Scientist: The target is a cupredoxin family protein from Deefgea, possibly just one domain of it. The binder is a nanobody that sits on a patch made mostly of loops, with some strand and helix.

The target sequence is: MLTKLSKLVLAFSGLVVSTCVWSSGSHHAHDPMGEPAKTTTRTISIRMSDTMRYTPNVIQIKRGEAVTLAFKNEGQLKHEAVLGQLDELKKHAELMKMHPDMEHDDPKSISAKAGETALMKWKFTKAGTFYIACLKPGHFEAGMRAQIVVK

The starting nanobody is: EVQLQASGGGFVQPGGSLRLSCAASGAISNVYLVGWFRQAPGKEREFVSAITGGSSGTHYYADSVKGRFTISRDNSKNTVYLQMNSLRAEDTATYYCAWIPITGSGDAYIYWGQGTQVTVSS

Folding the sequences together gives this model.
Amino acid sequence: MLTKLSKLVLAFSGLVVSTCVWSSGSHHAHDPMGEPAKTTTRTISIRMSDTMRYTPNVIQIKRGEAVTLAFKNEGQLKHEAVLGQLDELKKHAELMKMHPDMEHDDPKSISAKAGETALMKWKFTKAGTFYIACLKPGHFEAGMRAQIVVK
Amino acid sequence: EVQLQASGGGFVQPGGSLRLSCAASGAISNVYLVGWFRQAPGKEREFVSAITGGSSGTHYYADSVKGRFTISRDNSKNTVYLQMNSLRAEDTATYYCAWIPITGSGDAYIYWGQGTQVTVSS
């Protein structure tokens, strides 16, 4: 007499919460330049041109100062301003040549269409030389960058 | 496929003249800006001169070249020229032509030519 083994089907409704917790939480936890600001004590006006230039191209900031950087696009081309360290911005500019439709979505970047003024509010908590650059393909290569000197 | 052919570089004494040309092959629609940039060894590329497209044809010059350089364009040959007079040692660089179309959204990408070397030395 063959005994029929009933296969018990266990429905595992166990949701394994496998959050791949990458240590990517460091993107704002330790920024070498400072932090986003909601309130600022002065506004620095910066013009962007279709000749691939920021004016002024050197900006002096005191350490601990929270500023509004007001970017006026005086041309017909879209322009960006991305805050970062020079080597980081160089690498990012090369990446943008490969992926020209990539949008920046963080407090260290702005974009402005023709005639638009866009604002970046930042508190510079670390002394050093930092940069703003346009990462539209070819614009960084054309020299579209400015120095931010924090003392 | 767009290809940009830059020529006219060379060796010249201070105070001399050179004429650069850049011909575009293929069709580039909606060209907004055509011009010249330059790069000296160990320096970033910098703006020299440009003509905007459209009916205005506005001419732009970097302050360092105003009065010495003249940009012009021959649309029948799809070519931009840079006449460089009163050349100085600081004009020594690789010169790149740039052709910049614009989309309806305002996006633009730079088509670069191959560089042509300008050397100003006695």

How do they meet?

Colleague: All structures and outcomes here come from computation, and none is measured. Numbering runs sequentially along each chain, with no antibody scheme. The binder's CDR1 lies against target D50, Q76 and L77. Its CDR3 reaches target M52, Q76 to K78 and K136 to H139, while its framework meets T51, M52, E141, A142 and R145.

Scientist: The first candidate is V34P, in CDR1, where the valine has no steady target contact. Is it predicted to hold on as well as before?

Colleague: No, far less well, and the complex has no reliable arrangement. Proline restricts the backbone and removes an amide hydrogen, which may distort the neighbouring binder residues Y32 and L33.

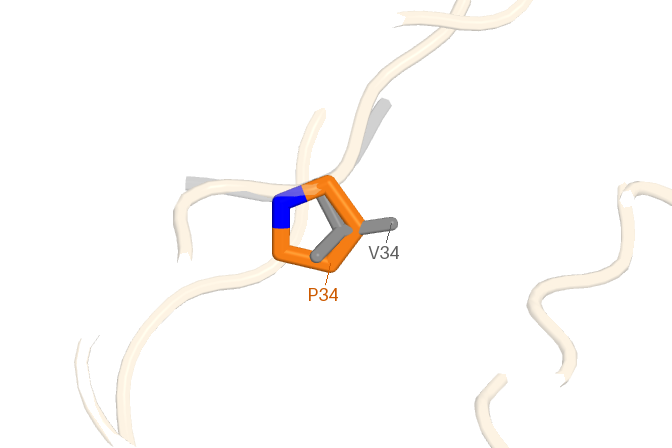
V34P overlaid on the earlier pose, with the old side chain gray and the new one orange; target residues, blue in these close-ups, are too distant to appear. These views use one predicted model apiece and draw its polar contacts as dashes; the text goes by what most predictions agree on, which may be fewer bonds.

Scientist: Y32 in CDR1 hydrogen-bonds to target D50 and packs against D50, Q76 and L77. Rank Y32K against the running best.

Colleague: The running best is predicted to bind more strongly. Lysine keeps only L77. Binder I102 also loses Q76 and L77, and binder R45 loses A142. A flexible chain probably replaces the ring poorly, even with a charge that could suit D50.

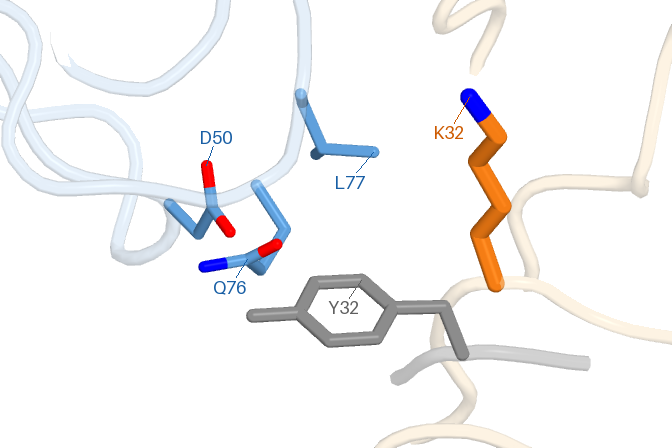
Y32K with target D50, Q76 and L77.

Scientist: D107 in CDR3 rests against target K78 and forms salt bridges with K78 and K136. Is D107Q modelled as tighter or looser?

Colleague: Far looser, with no dependable docking. Glutamine is polar but neutral, and those two lysines probably favor a negative partner.

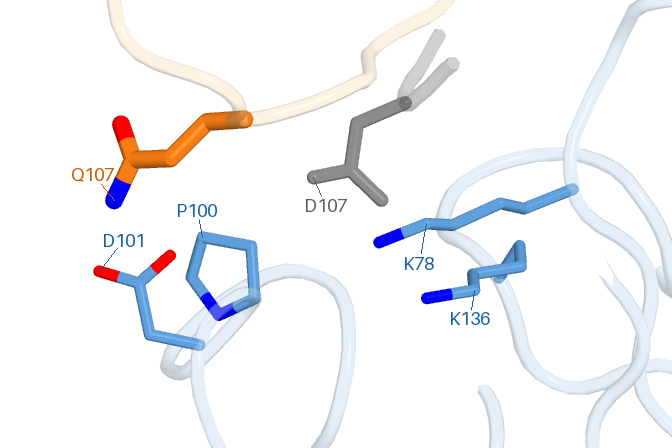
D107Q overlaid on the earlier pose, with target K78, P100, D101 and K136.

Scientist: S105, also in CDR3, only grazes target K78. Is S105L expected to be stronger or weaker?

Colleague: Much weaker, and its placement is uncertain. So slight a contact doesn't explain that. Perhaps this turn needs a small, polar residue to keep its shape.

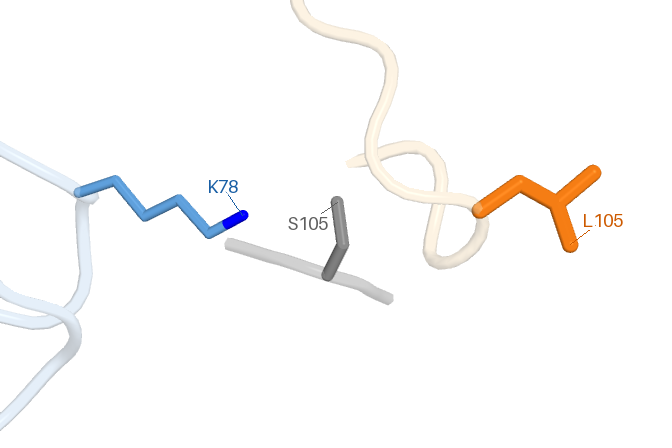
S105L overlaid on the earlier pose, with target K78.

Scientist: D107G changes the aspartate that pairs with target K78 and K136. Does the predicted grip hold up?

Colleague: No, it is far poorer, with no settled pose. Glycine and glutamine differ greatly in size, but both remove the charge, which points to the salt bridges as the likely loss.

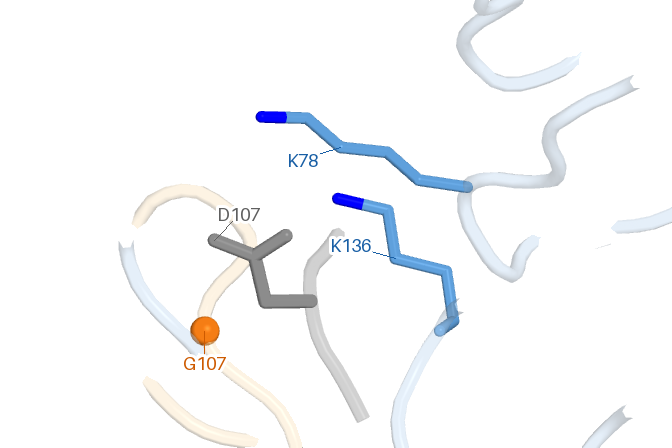
D107G overlaid on the earlier pose, with target K78 and K136.

Scientist: Y109 in CDR3 packs against target P137. How does Y109D rank against the running best?

Colleague: The running best is predicted to be far stronger, and the variant finds no convincing position. Aspartate lacks a broad ring to lay against proline, and its charge may repel target D101 nearby.

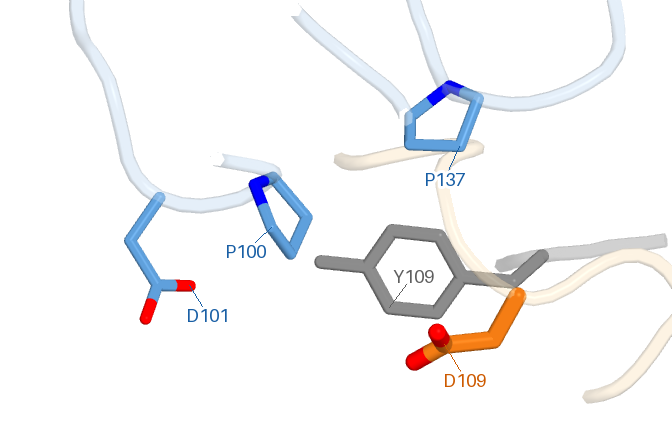
Y109D overlaid on the earlier pose, with target P100, D101 and P137.

Scientist: G106 in CDR3 makes a backbone-to-backbone hydrogen bond with target K78. Does G106F come out tighter or looser?

Colleague: Much looser in the prediction, with no trustworthy complex. Bonding between backbones needs a close approach, which a phenyl ring probably obstructs. The loop may also rely on glycine's freedom to bend.

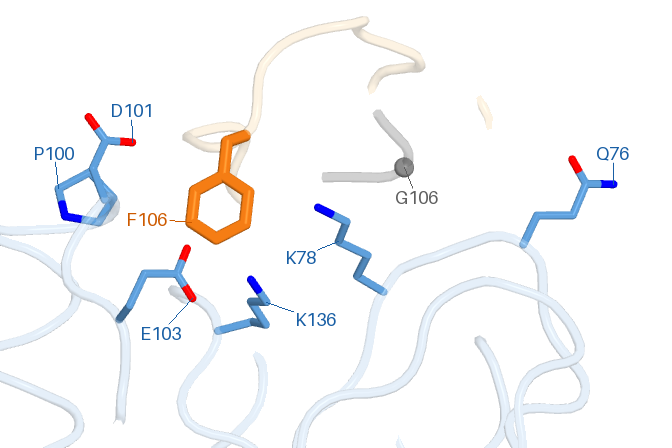
G106F overlaid on the earlier pose, with target Q76, K78, P100, D101, E103 and K136.

Scientist: G53 in CDR2 has no consistent contact with the target. Is G53A stronger or weaker?

Colleague: It is predicted to be stronger, so it becomes the running best and later candidates carry A53. The alanine makes no steady contact either. Elsewhere, binder S105 gains a backbone hydrogen bond to target K78, while the binder's R45, Y109 and I110 lose packing on A142, P137 and M52, respectively. Those shifts don't clearly explain the gain, though alanine may steady CDR2.

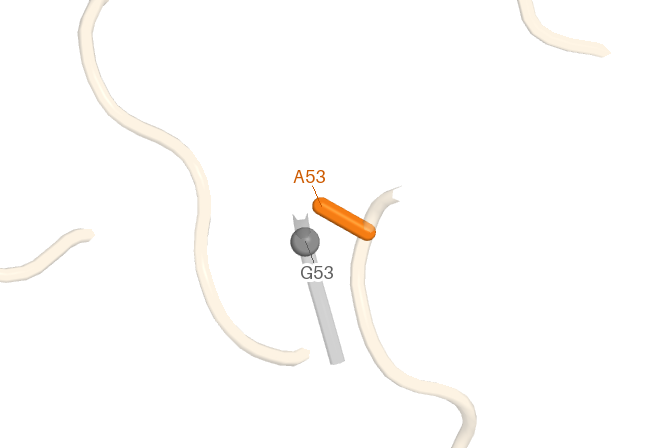
G53A, with no target residue near enough to draw.

Scientist: Y32S replaces the tyrosine that bonds to target D50 and covers Q76 and L77. Does it hold on as well as the new running best?

Colleague: No, the modelled hold is far weaker, with no reliable pose. Serine has a hydroxyl too, but is probably too short to reach D50 or cover the other two.

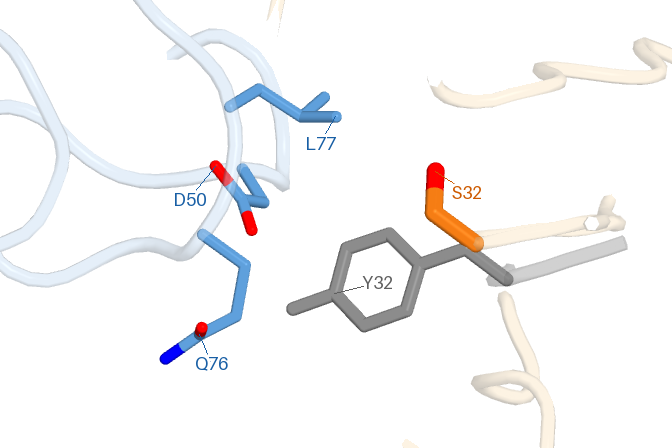
Y32S with target D50, Q76 and L77.

Scientist: I102 in CDR3 packs against target Q76 and L77. Which ranks higher, I102Y or the running best?

Colleague: The running best, by a wide predicted margin. Tyrosine keeps Q76 but loses L77. Binder I110 gains packing on M52 and H139, but the salt bridge from binder R45 to E141 and the S105 bond to K78 both disappear. A compact aliphatic side chain seems to fit L77 better than a long, flat ring.

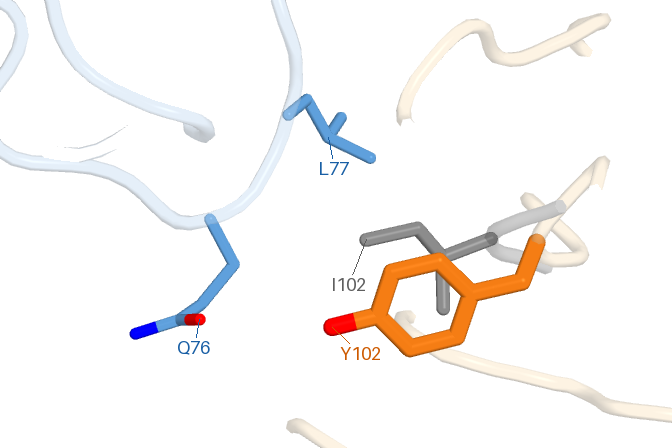
I102Y with target Q76 and L77.

Scientist: L33 in CDR1 packs against target D50. Is L33I tighter or looser?

Colleague: It is computed to be far looser, with no well-defined docking. The two side chains are isomers, so shape is the likely issue. Isoleucine branches next to the backbone and may crowd the loop.

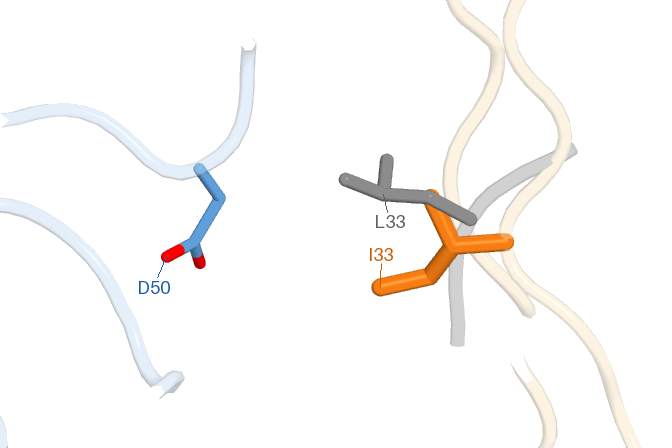
L33I overlaid on the earlier pose, with target D50.

Scientist: L33R puts a positive charge at that same contact with target D50. Stronger or weaker?

Colleague: Far weaker by prediction, again without a dependable pose. Arginine could in principle pair with aspartate, but together with L33I this suggests the position depends on leucine's particular fit.

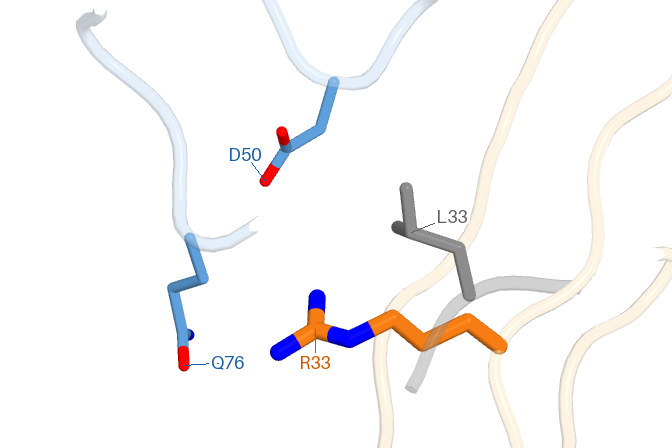
L33R overlaid on the earlier pose, with target D50 and Q76.

Scientist: Now Y32K with A53 present, again replacing the ring against target D50, Q76 and L77. Is the hold maintained?

Colleague: No, it is predicted to be far poorer. Lysine loses D50 and only brushes Q76 and L77. The binder gains packing from I100 to L77 and Y109 to P137, plus a backbone hydrogen bond from A108 to H139. It loses the R45 bridge to E141, the I102 contact with Q76 and the S105 bond to K78. The rearrangement apparently cannot make up for the tyrosine.

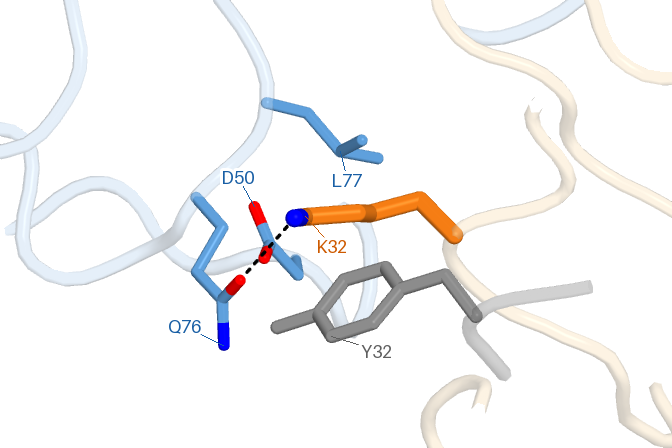
Y32K with target D50, Q76 and L77.

Scientist: Y32F removes just the hydroxyl from the tyrosine that bonds to target D50. How does it rank?

Colleague: The running best is expected to bind far more strongly. Phenylalanine still packs against D50, Q76 and L77, and the only contact lost is the hydrogen bond. That is good evidence that the bond matters, and that the ring alone is insufficient.

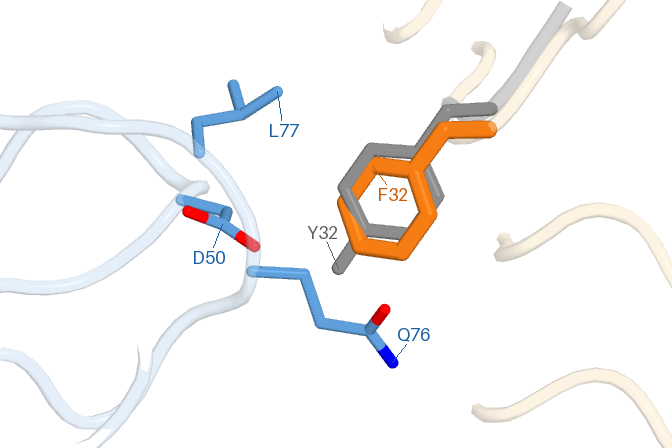
Y32F with target D50, Q76 and L77.

Scientist: Y32T puts a short, branched side chain with a hydroxyl at that contact with target D50, Q76 and L77. Tighter or looser?

Colleague: Far looser as modelled, with no stable placement. Taken together, the changes here suggest that the site wants both a ring and a hydroxyl held at its far end.

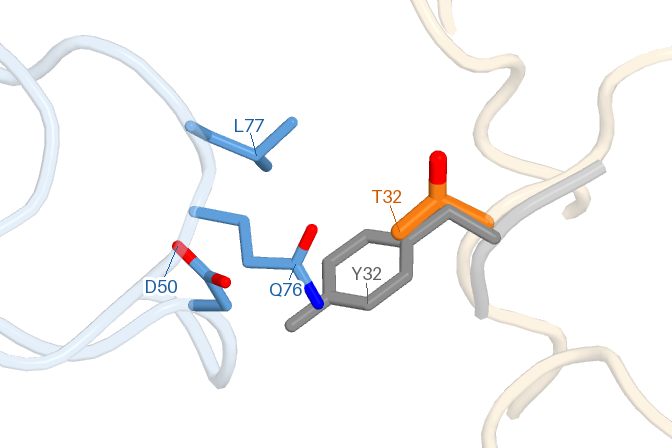
Y32T overlaid on the earlier pose, with target D50, Q76 and L77.

Scientist: A108 in CDR3 packs against target L77. Is A108G stronger or weaker than the running best?

Colleague: It is predicted to be stronger, and the change is kept. Glycine gives up L77 and makes a backbone hydrogen bond to target H139. Binder Y109 now packs against target P100 and bonds to its backbone, while binder R45 regains A142 and loses its bridge to E141. Alanine made the H139 bond in one Y32K candidate, so that bond doesn't require glycine. Added flexibility may instead let this whole stretch settle better.

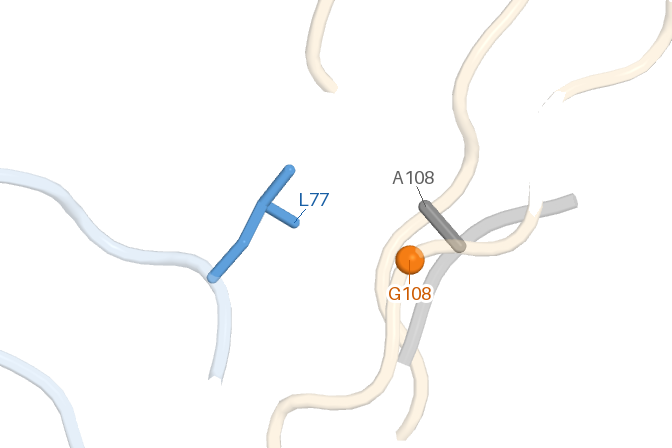
A108G with target L77.

Scientist: Which design is best overall?

Colleague: The one carrying G53A and A108G, which has a confidently modelled interface and is predicted to bind far better than the start.

Its sequence is: EVQLQASGGGFVQPGGSLRLSCAASGAISNVYLVGWFRQAPGKEREFVSAITAGSSGTHYYADSVKGRFTISRDNSKNTVYLQMNSLRAEDTATYYCAWIPITGSGDGYIYWGQGTQVTVSS

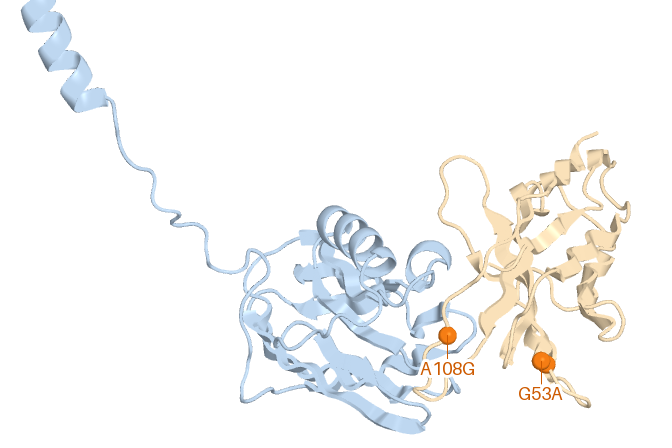
The final complex, with the target pale blue, the binder pale orange and the changed side chains as orange spheres.

Scientist: So what does this target want from a binder?

Colleague: Around target D50, Q76 and L77, the predictions favor tyrosine at binder position 32, for both packing and hydrogen bonding, with leucine at 33 and a compact aliphatic residue at 102.

In CDR3 they favor serine at 105, glycine at 106 against the backbone of target K78, and glycine at 108 beside H139. Binder position 107 appears to need a negative charge, though in the final model it bridges only to K136 and lies near the like-charged D101. Tyrosine suits binder 109, where it covers target P100 and P137 and hydrogen-bonds to D101. Away from the contacts, alanine is preferred to glycine at binder 53.

The binder's I100 and I110, and its framework residues F37, E44, R45, F47, Y60 and W112, complete the interface, including a salt bridge from E44 to target R145. No candidate changes them, so their preferences remain open.

The predictions argue against proline at binder 34, bulk at 102, 105 or 106, a neutral residue at 107 and an acid at 109. They also disfavor swaps that look harmless, such as Y32F and L33I, and adding positive charge simply because target D50 is near.